How does a nanobody hold a surface that is part grease, part charge and part bare backbone? That is the problem posed by our target, a SnoaL-like domain-containing protein from Actinomycetes. The site brings together helix, strand and loop, with nonpolar and aromatic side chains alongside acids and a lysine. The structures and outcomes that follow are all model predictions, untested by experiment.

Here is the target: MADRLAISELVHRYAGYVDARRFDEVAELFTADAELIVPQPPEHLEPHVRHTGHAGVRKALSALGGVIRTQHGILGEIYTASDTAAGDTATGQIAGVAHHWIDSDGKLTDHVWYLRYNDVYRRGEQGWRIAVRTLSIDAIESRPARKVRT

And here is the starting nanobody: QVQLQESGGGLVQAGGSLRLSCTVSGRYAGAPIMGWFRQAAGKGREFVAAMNLLFGAFYHTDSVKGRFTISKDSAKNTMYLQMNSLKPEDTAVYYCAHRFKAKNPKKVSKWNNWGQGTQVTVSS

Predicted structure:
Amino acid sequence: MADRLAISELVHRYAGYVDARRFDEVAELFTADAELIVPQPPEHLEPHVRHTGHAGVRKALSALGGVIRTQHGILGEIYTASDTAAGDTATGQIAGVAHHWIDSDGKLTDHVWYLRYNDVYRRGEQGWRIAVRTLSIDAIESRPARKVRT
Amino acid sequence: QVQLQESGGGLVQAGGSLRLSCTVSGRYAGAPIMGWFRQAAGKGREFVAAMNLLFGAFYHTDSVKGRFTISKDSAKNTMYLQMNSLKPEDTAVYYCAHRFKAKNPKKVSKWNNWGQGTQVTVSS
Repeated sequence: MADRLAISELVHRYAGYVDARRFDEVAELFTADAELIVPQPPEHLEPHVRHTGHAGVRKALSALGGVIRTQHGILGEIYTASDTAAGDTATGQIAGVAHHWIDSDGKLTDHVWYLRYNDVYRRGEQGWRIAVRTLSIDAIESRPARKVRT
Repeated sequence: QVQLQESGGGLVQAGGSLRLSCTVSGRYAGAPIMGWFRQAAGKGREFVAAMNLLFGAFYHTDSVKGRFTISKDSAKNTMYLQMNSLKPEDTAVYYCAHRFKAKNPKKVSKWNNWGQGTQVTVSS
């Protein structure tokens, strides 16, 4: 509980750094042996592909290279403290939304993912980090977009 | 290592149709971008079409727009190129390819995993 602010900071920095394309800084939010498990839409909206370590995190995020702009919003955060004596783990249930503006043969489209992150956090000597992030998609909406700042 | 195998090439009369297939195998799954390139005799490889597999966004070179359609069947791990209204200038070896970085899908030098190619010949 005393560390809730530090853990929430990880969640919000992930969103901000992804949108800024600061992928090395996203990776630093994770433990060295972390897992990032992501869906493979549209066929698999539940967790499907596992990426490990900082290199795995950067690889997963490289899929965004062709997206003109993203915007990740955090809609809700529920944290549960560790039940271990060391108090060095916690979990989070995070609701979010991600906008992806993509030009497809001259047509600008916003692909919206309504997201859930199920997170495990671990405290080490350098502070709290994401040990496991499991992402699922509740829904996808795709809509024409009028304009996106580039 | 990802392995790509094309099929569906052949000889067809102008105005006809063919559907090319590219089957993806190997331990490497989740590549977000797949594409088709072609190489006519005496020319370099040129971009035909690509698909962002996560978002369904697609890109076609202007000369095939409206005639060729890229699509995917994830259950079969297969990408398709449906080629309609074929012209003699579509004659080429067609290559499928994949990559993780989606930026600049038309640039040949950005693609580093290729199939062996399938010949498409369009007679007049």

We number sequentially along each chain, without an antibody numbering scheme. At the start, the binder's CDR2 lays Leu54 on the target's Pro41, and Phe55 on the target's Val67, His100, Ile102, His111 and Trp113. CDR1, CDR3 and the framework add contacts nearby. Every variant edits the working design, our best binder so far, and is compared with it.

## Variant 1: A29E, L54W

Under A29E and L54W, predicted affinity for the target goes up. In CDR1, Ala29 has no steady partner, whereas Glu29 forms a salt bridge with the target's Lys59. In CDR2, the larger Trp54 keeps the leucine's contact with target Pro41 and extends to Ala63 and Trp113, although the binder's Phe55 slips off target Val67. Charge pairing and broader nonpolar contact could both help, and we cannot separate them. Both edits enter the working design.

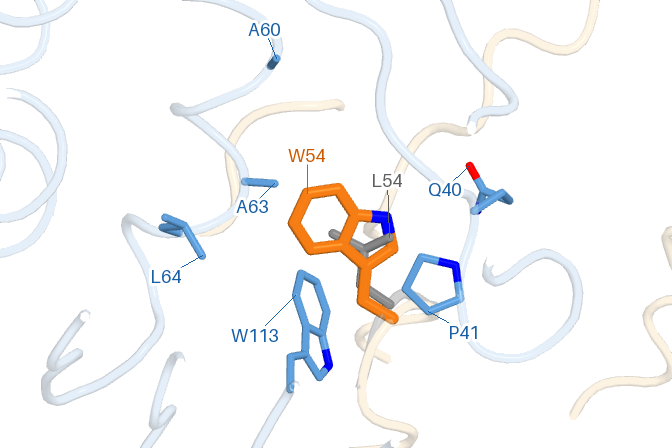
L54W beside target Pro41, Ala63 and Trp113, with the old side chain gray, the new one orange and target residues blue. Each close-up shows one of several predicted models, with close polar atoms joined by dashes; the text counts only contacts that most of the models share.

## Variant 2: G56R

The predicted effect of G56R on affinity is beneficial. Gly56, in CDR2, makes no steady contact, and the arginine only grazes target Ser104 and His111. More happens around it: the binder's Phe55 regains target Val67 and makes a backbone hydrogen bond to His111, and its Glu29 settles on target Val49, while its Pro32 leaves target Ala63. Replacing a flexible glycine may steady the loop. We carry Arg56 forward.

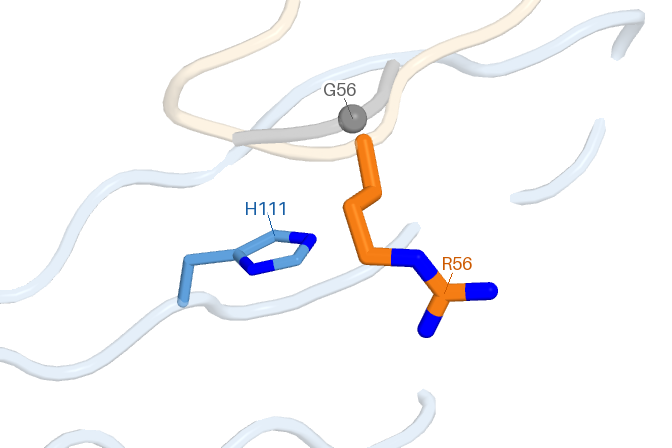
G56R near target His111.

## Variant 3: P32R, L53I, A57D

Assuming the binder acquires P32R, L53I and A57D, the complex is expected to be less stable. Arg32 reaches target Ala63, and Ile53 stays as peripheral as the leucine. Asp57 keeps the alanine's contacts with target Ile102 and Ser104 and adds a hydrogen bond to His111. But the binder's Phe55 and Phe58 lose their backbone hydrogen bonds to target His111 and Ser104, respectively. Perhaps a carboxylate beside an isoleucine unsettles CDR2, though no edit is isolated. We keep none.

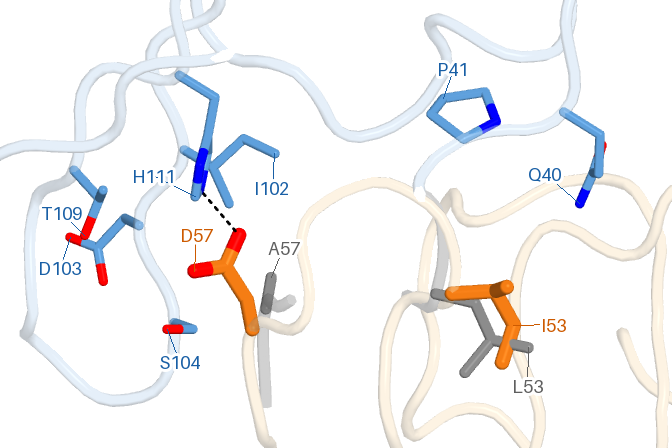
A57D and L53I, with target Pro41, Ile102, Ser104 and His111.

## Variant 4: F55Y, K106R

Modelled engagement of the target by the F55Y, K106R variant persists about unchanged. Tyr55 covers the same target residues as the phenylalanine and adds Leu64. The backbone hydrogen bond to target His111 now comes from the binder's Trp54 instead. In CDR3, Arg106 merely brushes target Asp105, where the lysine has no steady contact. The working design stays as it is.

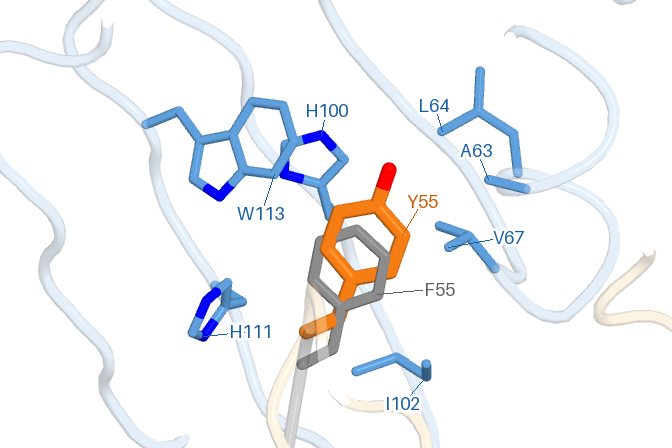
F55Y among target Leu64, Val67, His100, Ile102, His111 and Trp113.

## Variant 5: N52L, W54Y, A57H

Binding-wise, the N52L, W54Y, A57H variant is predicted to be severely impaired. Locally, these CDR2 edits look reasonable. Leu52 sits more firmly on target Ile102, Tyr54 keeps the tryptophan's partners and adds target Gln40, and His57 hydrogen-bonds to target His111. Yet the binder loses backbone hydrogen bonds from Phe55 to target His111, and from Phe58 and His60 to target Asp105. Extra bulk at 52 and 57 may displace the loop. We discard all three edits.

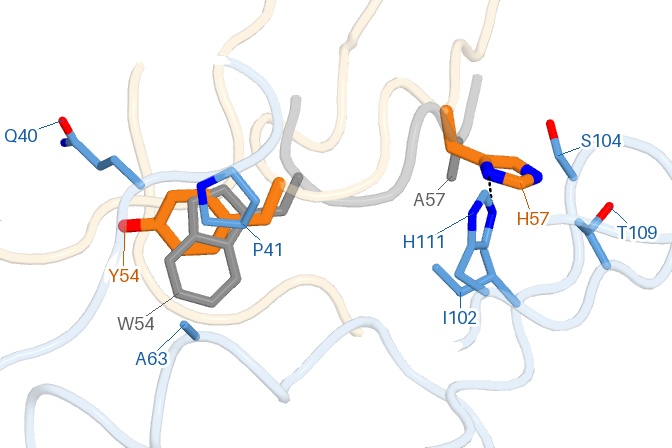
W54Y and A57H, with target Gln40, Pro41, Ala63, Ile102 and His111.

## Variant 6: A31V, F58S, K103L

Under A31V, F58S and K103L, computed affinity goes down. Ser58 keeps the backbone hydrogen bonds to target Ser104 and Asp105 and adds a side-chain bond to the aspartate. Leu103 rests on target Gly65, as the lysine does. The losses are elsewhere: Val31 gives up the alanine's contact with target Ala63, and the binder's Phe55 loses its bond to target His111. The branched valine may fit poorly, but that is an inference. Nothing is carried forward.

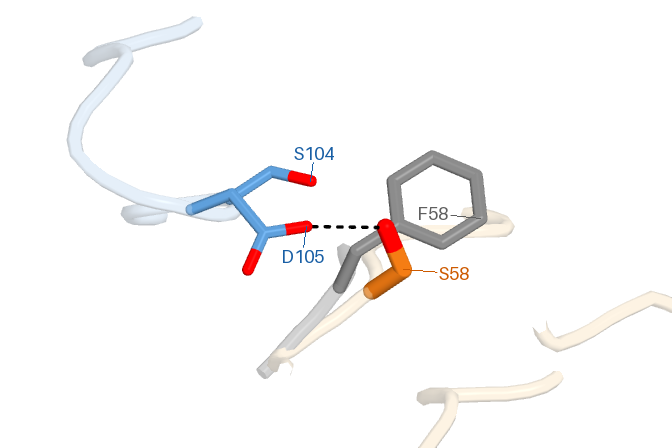
F58S beside target Ser104 and Asp105.

## Variant 7: F55Y

From F55Y alone, essentially no effect on affinity is expected. Again the tyrosine adds target Leu64, and the binder's Trp54 takes over the backbone bond to target His111. The binder's Glu29 also leaves target Val49. The shared aromatic ring seems to do the work, with the hydroxyl tolerated. Phe55 stays.

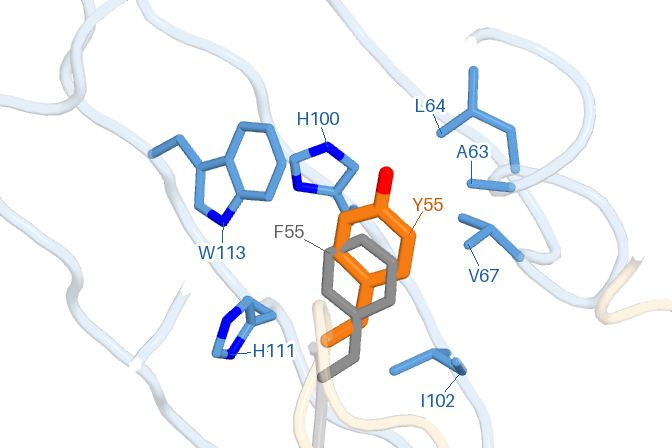
F55Y with target Leu64, Val67, His100, Ile102, His111 and Trp113.

## Variant 8: R56Y

Assuming the binder acquires R56Y, the complex is predicted to be about as stable as before. Tyrosine skims target Ser104 and His111 just as arginine does. So the earlier gain probably does not require a positive charge, and may owe more to the removal of glycine. We keep Arg56.

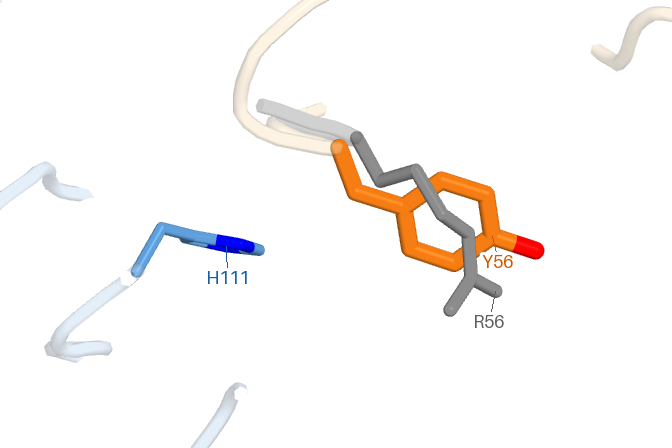
R56Y near target His111.

## Variant 9: F58H

Predicted engagement of the target by the F58H variant remains much the same. His58 retains the backbone hydrogen bonds to target Ser104 and Asp105, which need no particular ring. The binder's Arg56 gains a salt bridge with target Glu43, while its Phe55 loses the bond to target His111. The working design is unchanged.

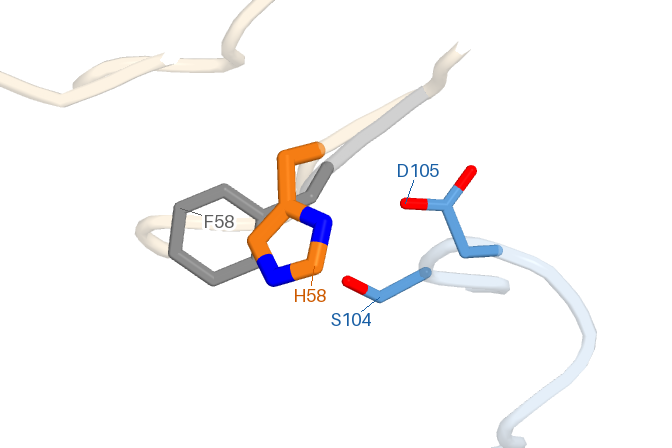
F58H beside target Ser104 and Asp105.

## Variant 10: F55H, F100W, K103L

Binding-wise, the F55H, F100W, K103L variant is impaired in the model. In CDR3, Trp100 keeps the phenylalanine's contact with target Lys59, extends to His51 and Ala63, and hydrogen-bonds to Ser62 and the Lys59 backbone. Leu103, however, has only a loose touch on target Gly65 and Gly66, and His55 loses target Ile102. A smaller, more polar ring at 55 plausibly costs more than the tryptophan returns. We leave these edits behind.

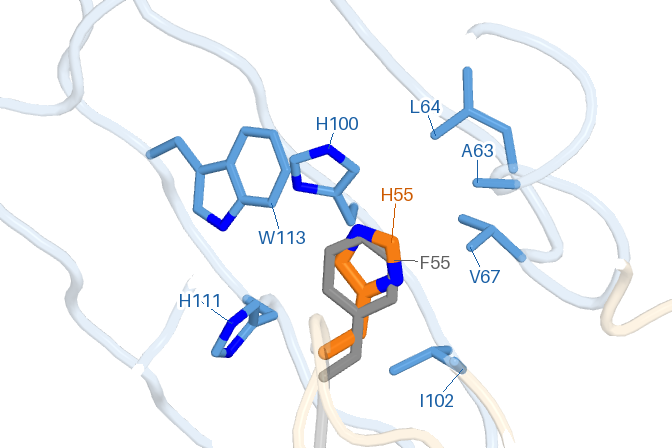
F55H among target Val67, His100, Ile102, His111 and Trp113.

## Variant 11: E29K, F55L, Y59H

Under E29K, F55L and Y59H, predicted affinity drops sharply. Lys29 leaves target Val49 and puts a positive charge where glutamate earlier paired with target Lys59. Leu55 keeps most of the phenylalanine's partners but no longer reaches target Val67. His59 loses the tyrosine's hydrogen bond to the backbone of target Asp103. Any of these could contribute, and none is kept.

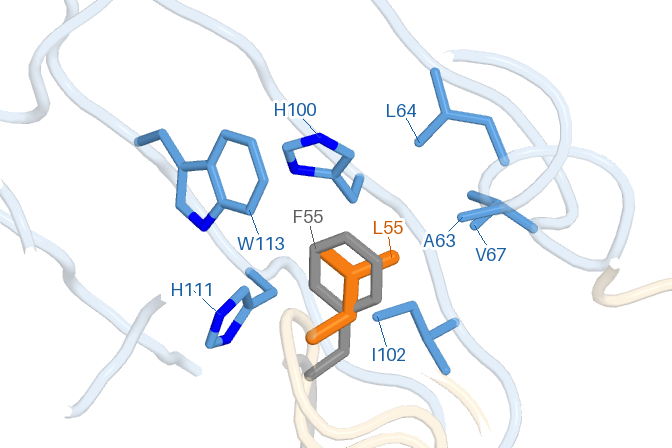
F55L among target Val67, His100, Ile102, His111 and Trp113.

## Variant 12: Y28T, K101S

For Y28T with K101S, little effect on affinity is expected. Thr28, like the tyrosine, only grazes target Gln40. Ser101 loosens the lysine's contact with target Ser62, while the binder's Pro32 returns to target Ala63. Neither original side chain appears essential, and the working design stands.

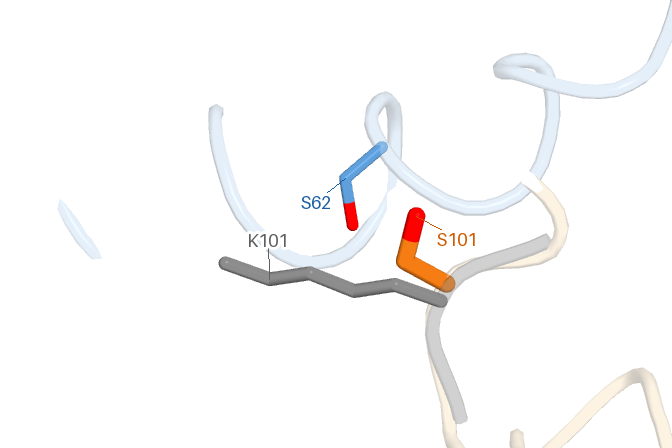
K101S beside target Ser62.

## Variant 13: E29F, P32E, R56I

Assuming the binder acquires E29F, P32E and R56I, the modelled complex is less stable. Phe29 still lies on target Val49, Glu32 loses the proline's faint contact with target Gln40, and Ile56 finds target Pro42. These contacts hardly explain the decline. Losing the acid at 29, or the proline's restraint on CDR1, might matter. We adopt none of the three.

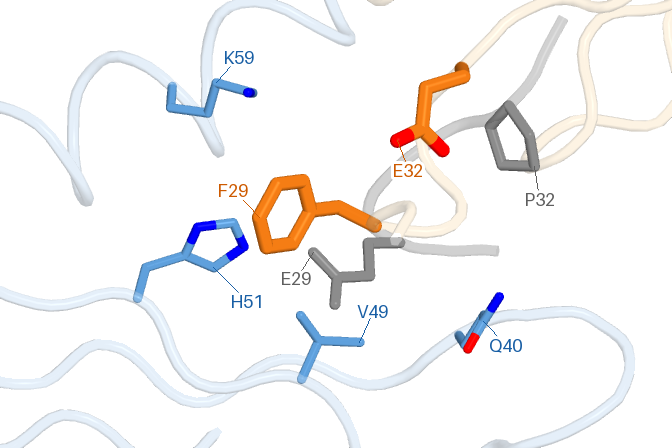
E29F and P32E, with target Gln40, Val49, His51 and Lys59.

## Variant 14: L53M, W54D

Predicted engagement of the target by the L53M, W54D variant wanes dramatically. Met53, like the leucine, stays at the fringe of target Pro41 and Pro42. Asp54 scarcely reaches target Pro41, Ala63 and Trp113, all of which the tryptophan covers. A short, charged side chain against a nonpolar patch is the likelier cause, though it is not tried alone. We keep Leu53 and Trp54.

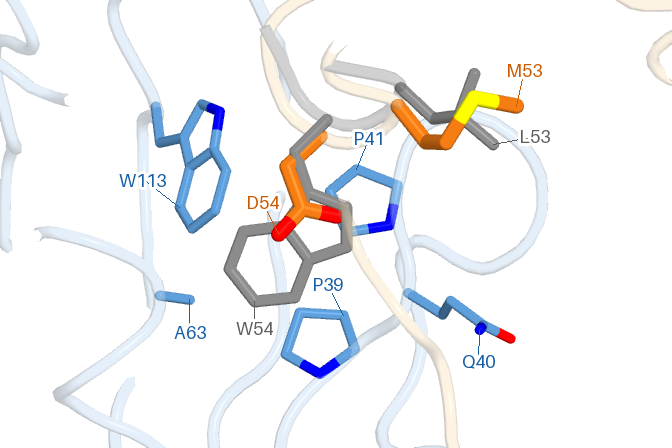
W54D and L53M, with target Gln40, Pro41, Ala63 and Trp113.

## Variant 15: F58N

Binding-wise, the F58N variant is predicted to be about unchanged. Asn58 preserves the backbone hydrogen bonds to target Ser104 and Asp105, and the binder's Arg56 pairs with target Glu43. The ring at 58 seems dispensable, and that salt bridge brings no clear gain. The working design remains the same.

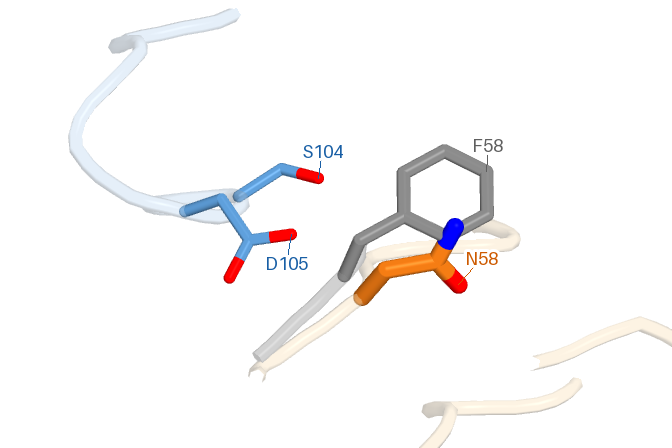
F58N beside target Ser104 and Asp105.

## Variant 16: F58T, K101D, K103A

Under F58T, K101D and K103A, predicted affinity goes up. Thr58 keeps the backbone bonds and adds side-chain hydrogen bonds to both target Ser104 and Asp105. In CDR3, Asp101 and Ala103 retain the lysines' contacts with target Ser62 and Gly65, respectively. The binder's Arg56 engages target Pro42 and Glu43, while its Phe55 loses the bond to target His111. The threonine hydroxyl may help, as may less positive charge near the helix bearing target Lys59, but we cannot divide the credit. All three edits enter the working design.

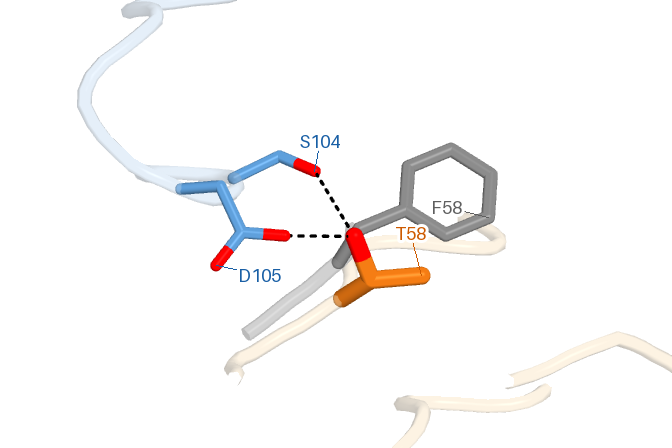
F58T beside target Ser104 and Asp105.

## What this target wants

Our best design carries A29E, L54W, G56R, F58T, K101D and K103A. It is predicted to bind far better than the start, and its interface is modelled with confidence.

Its sequence is: QVQLQESGGGLVQAGGSLRLSCTVSGRYEGAPIMGWFRQAAGKGREFVAAMNLWFRATYHTDSVKGRFTISKDSAKNTMYLQMNSLKPEDTAVYYCAHRFDAANPKKVSKWNNWGQGTQVTVSS

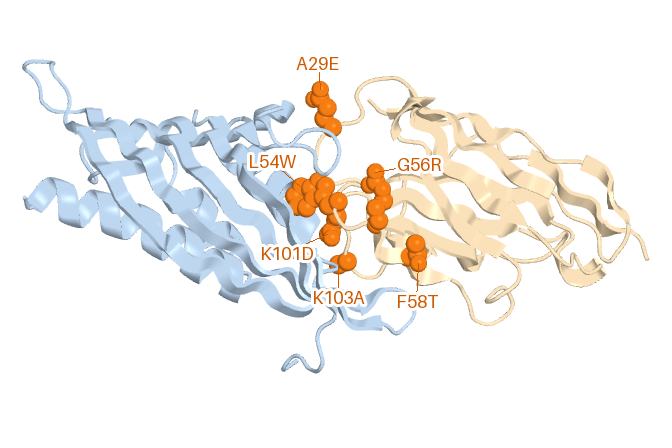
The whole final complex, with the target pale blue, the binder pale orange and side chains that differ from the start as orange spheres.

The predictions favor an interface carried by CDR2, with two large aromatics at its center: tryptophan at 54 against target Pro41, Ala63 and Trp113, and phenylalanine or tyrosine at 55 across target Val67, His100, Ile102, His111 and Trp113. At 56, arginine beats glycine, and tyrosine does about as well.

Beside that core, they favor hydrogen bonds from the binder's Thr58, Tyr59 and His60 to target Asp103, Ser104 and Asp105. Position 58 works largely through its backbone and accepts several side chains. In CDR3, Phe100, Asp101, Ala102 and Ala103 line the target's helix from Lys59 to Gly65. Glu29 belongs to the favored set too, although it has no steady contact in the final model.

As for what to avoid, the evidence comes from combined edits. The predictions disfavor variants with an acid at 54, histidine or leucine at 55, a larger residue in place of Ala57, or lysine at 29. They also caution against new side-chain contacts that come at the cost of CDR2's backbone hydrogen bonds to target Ser104 and Asp105.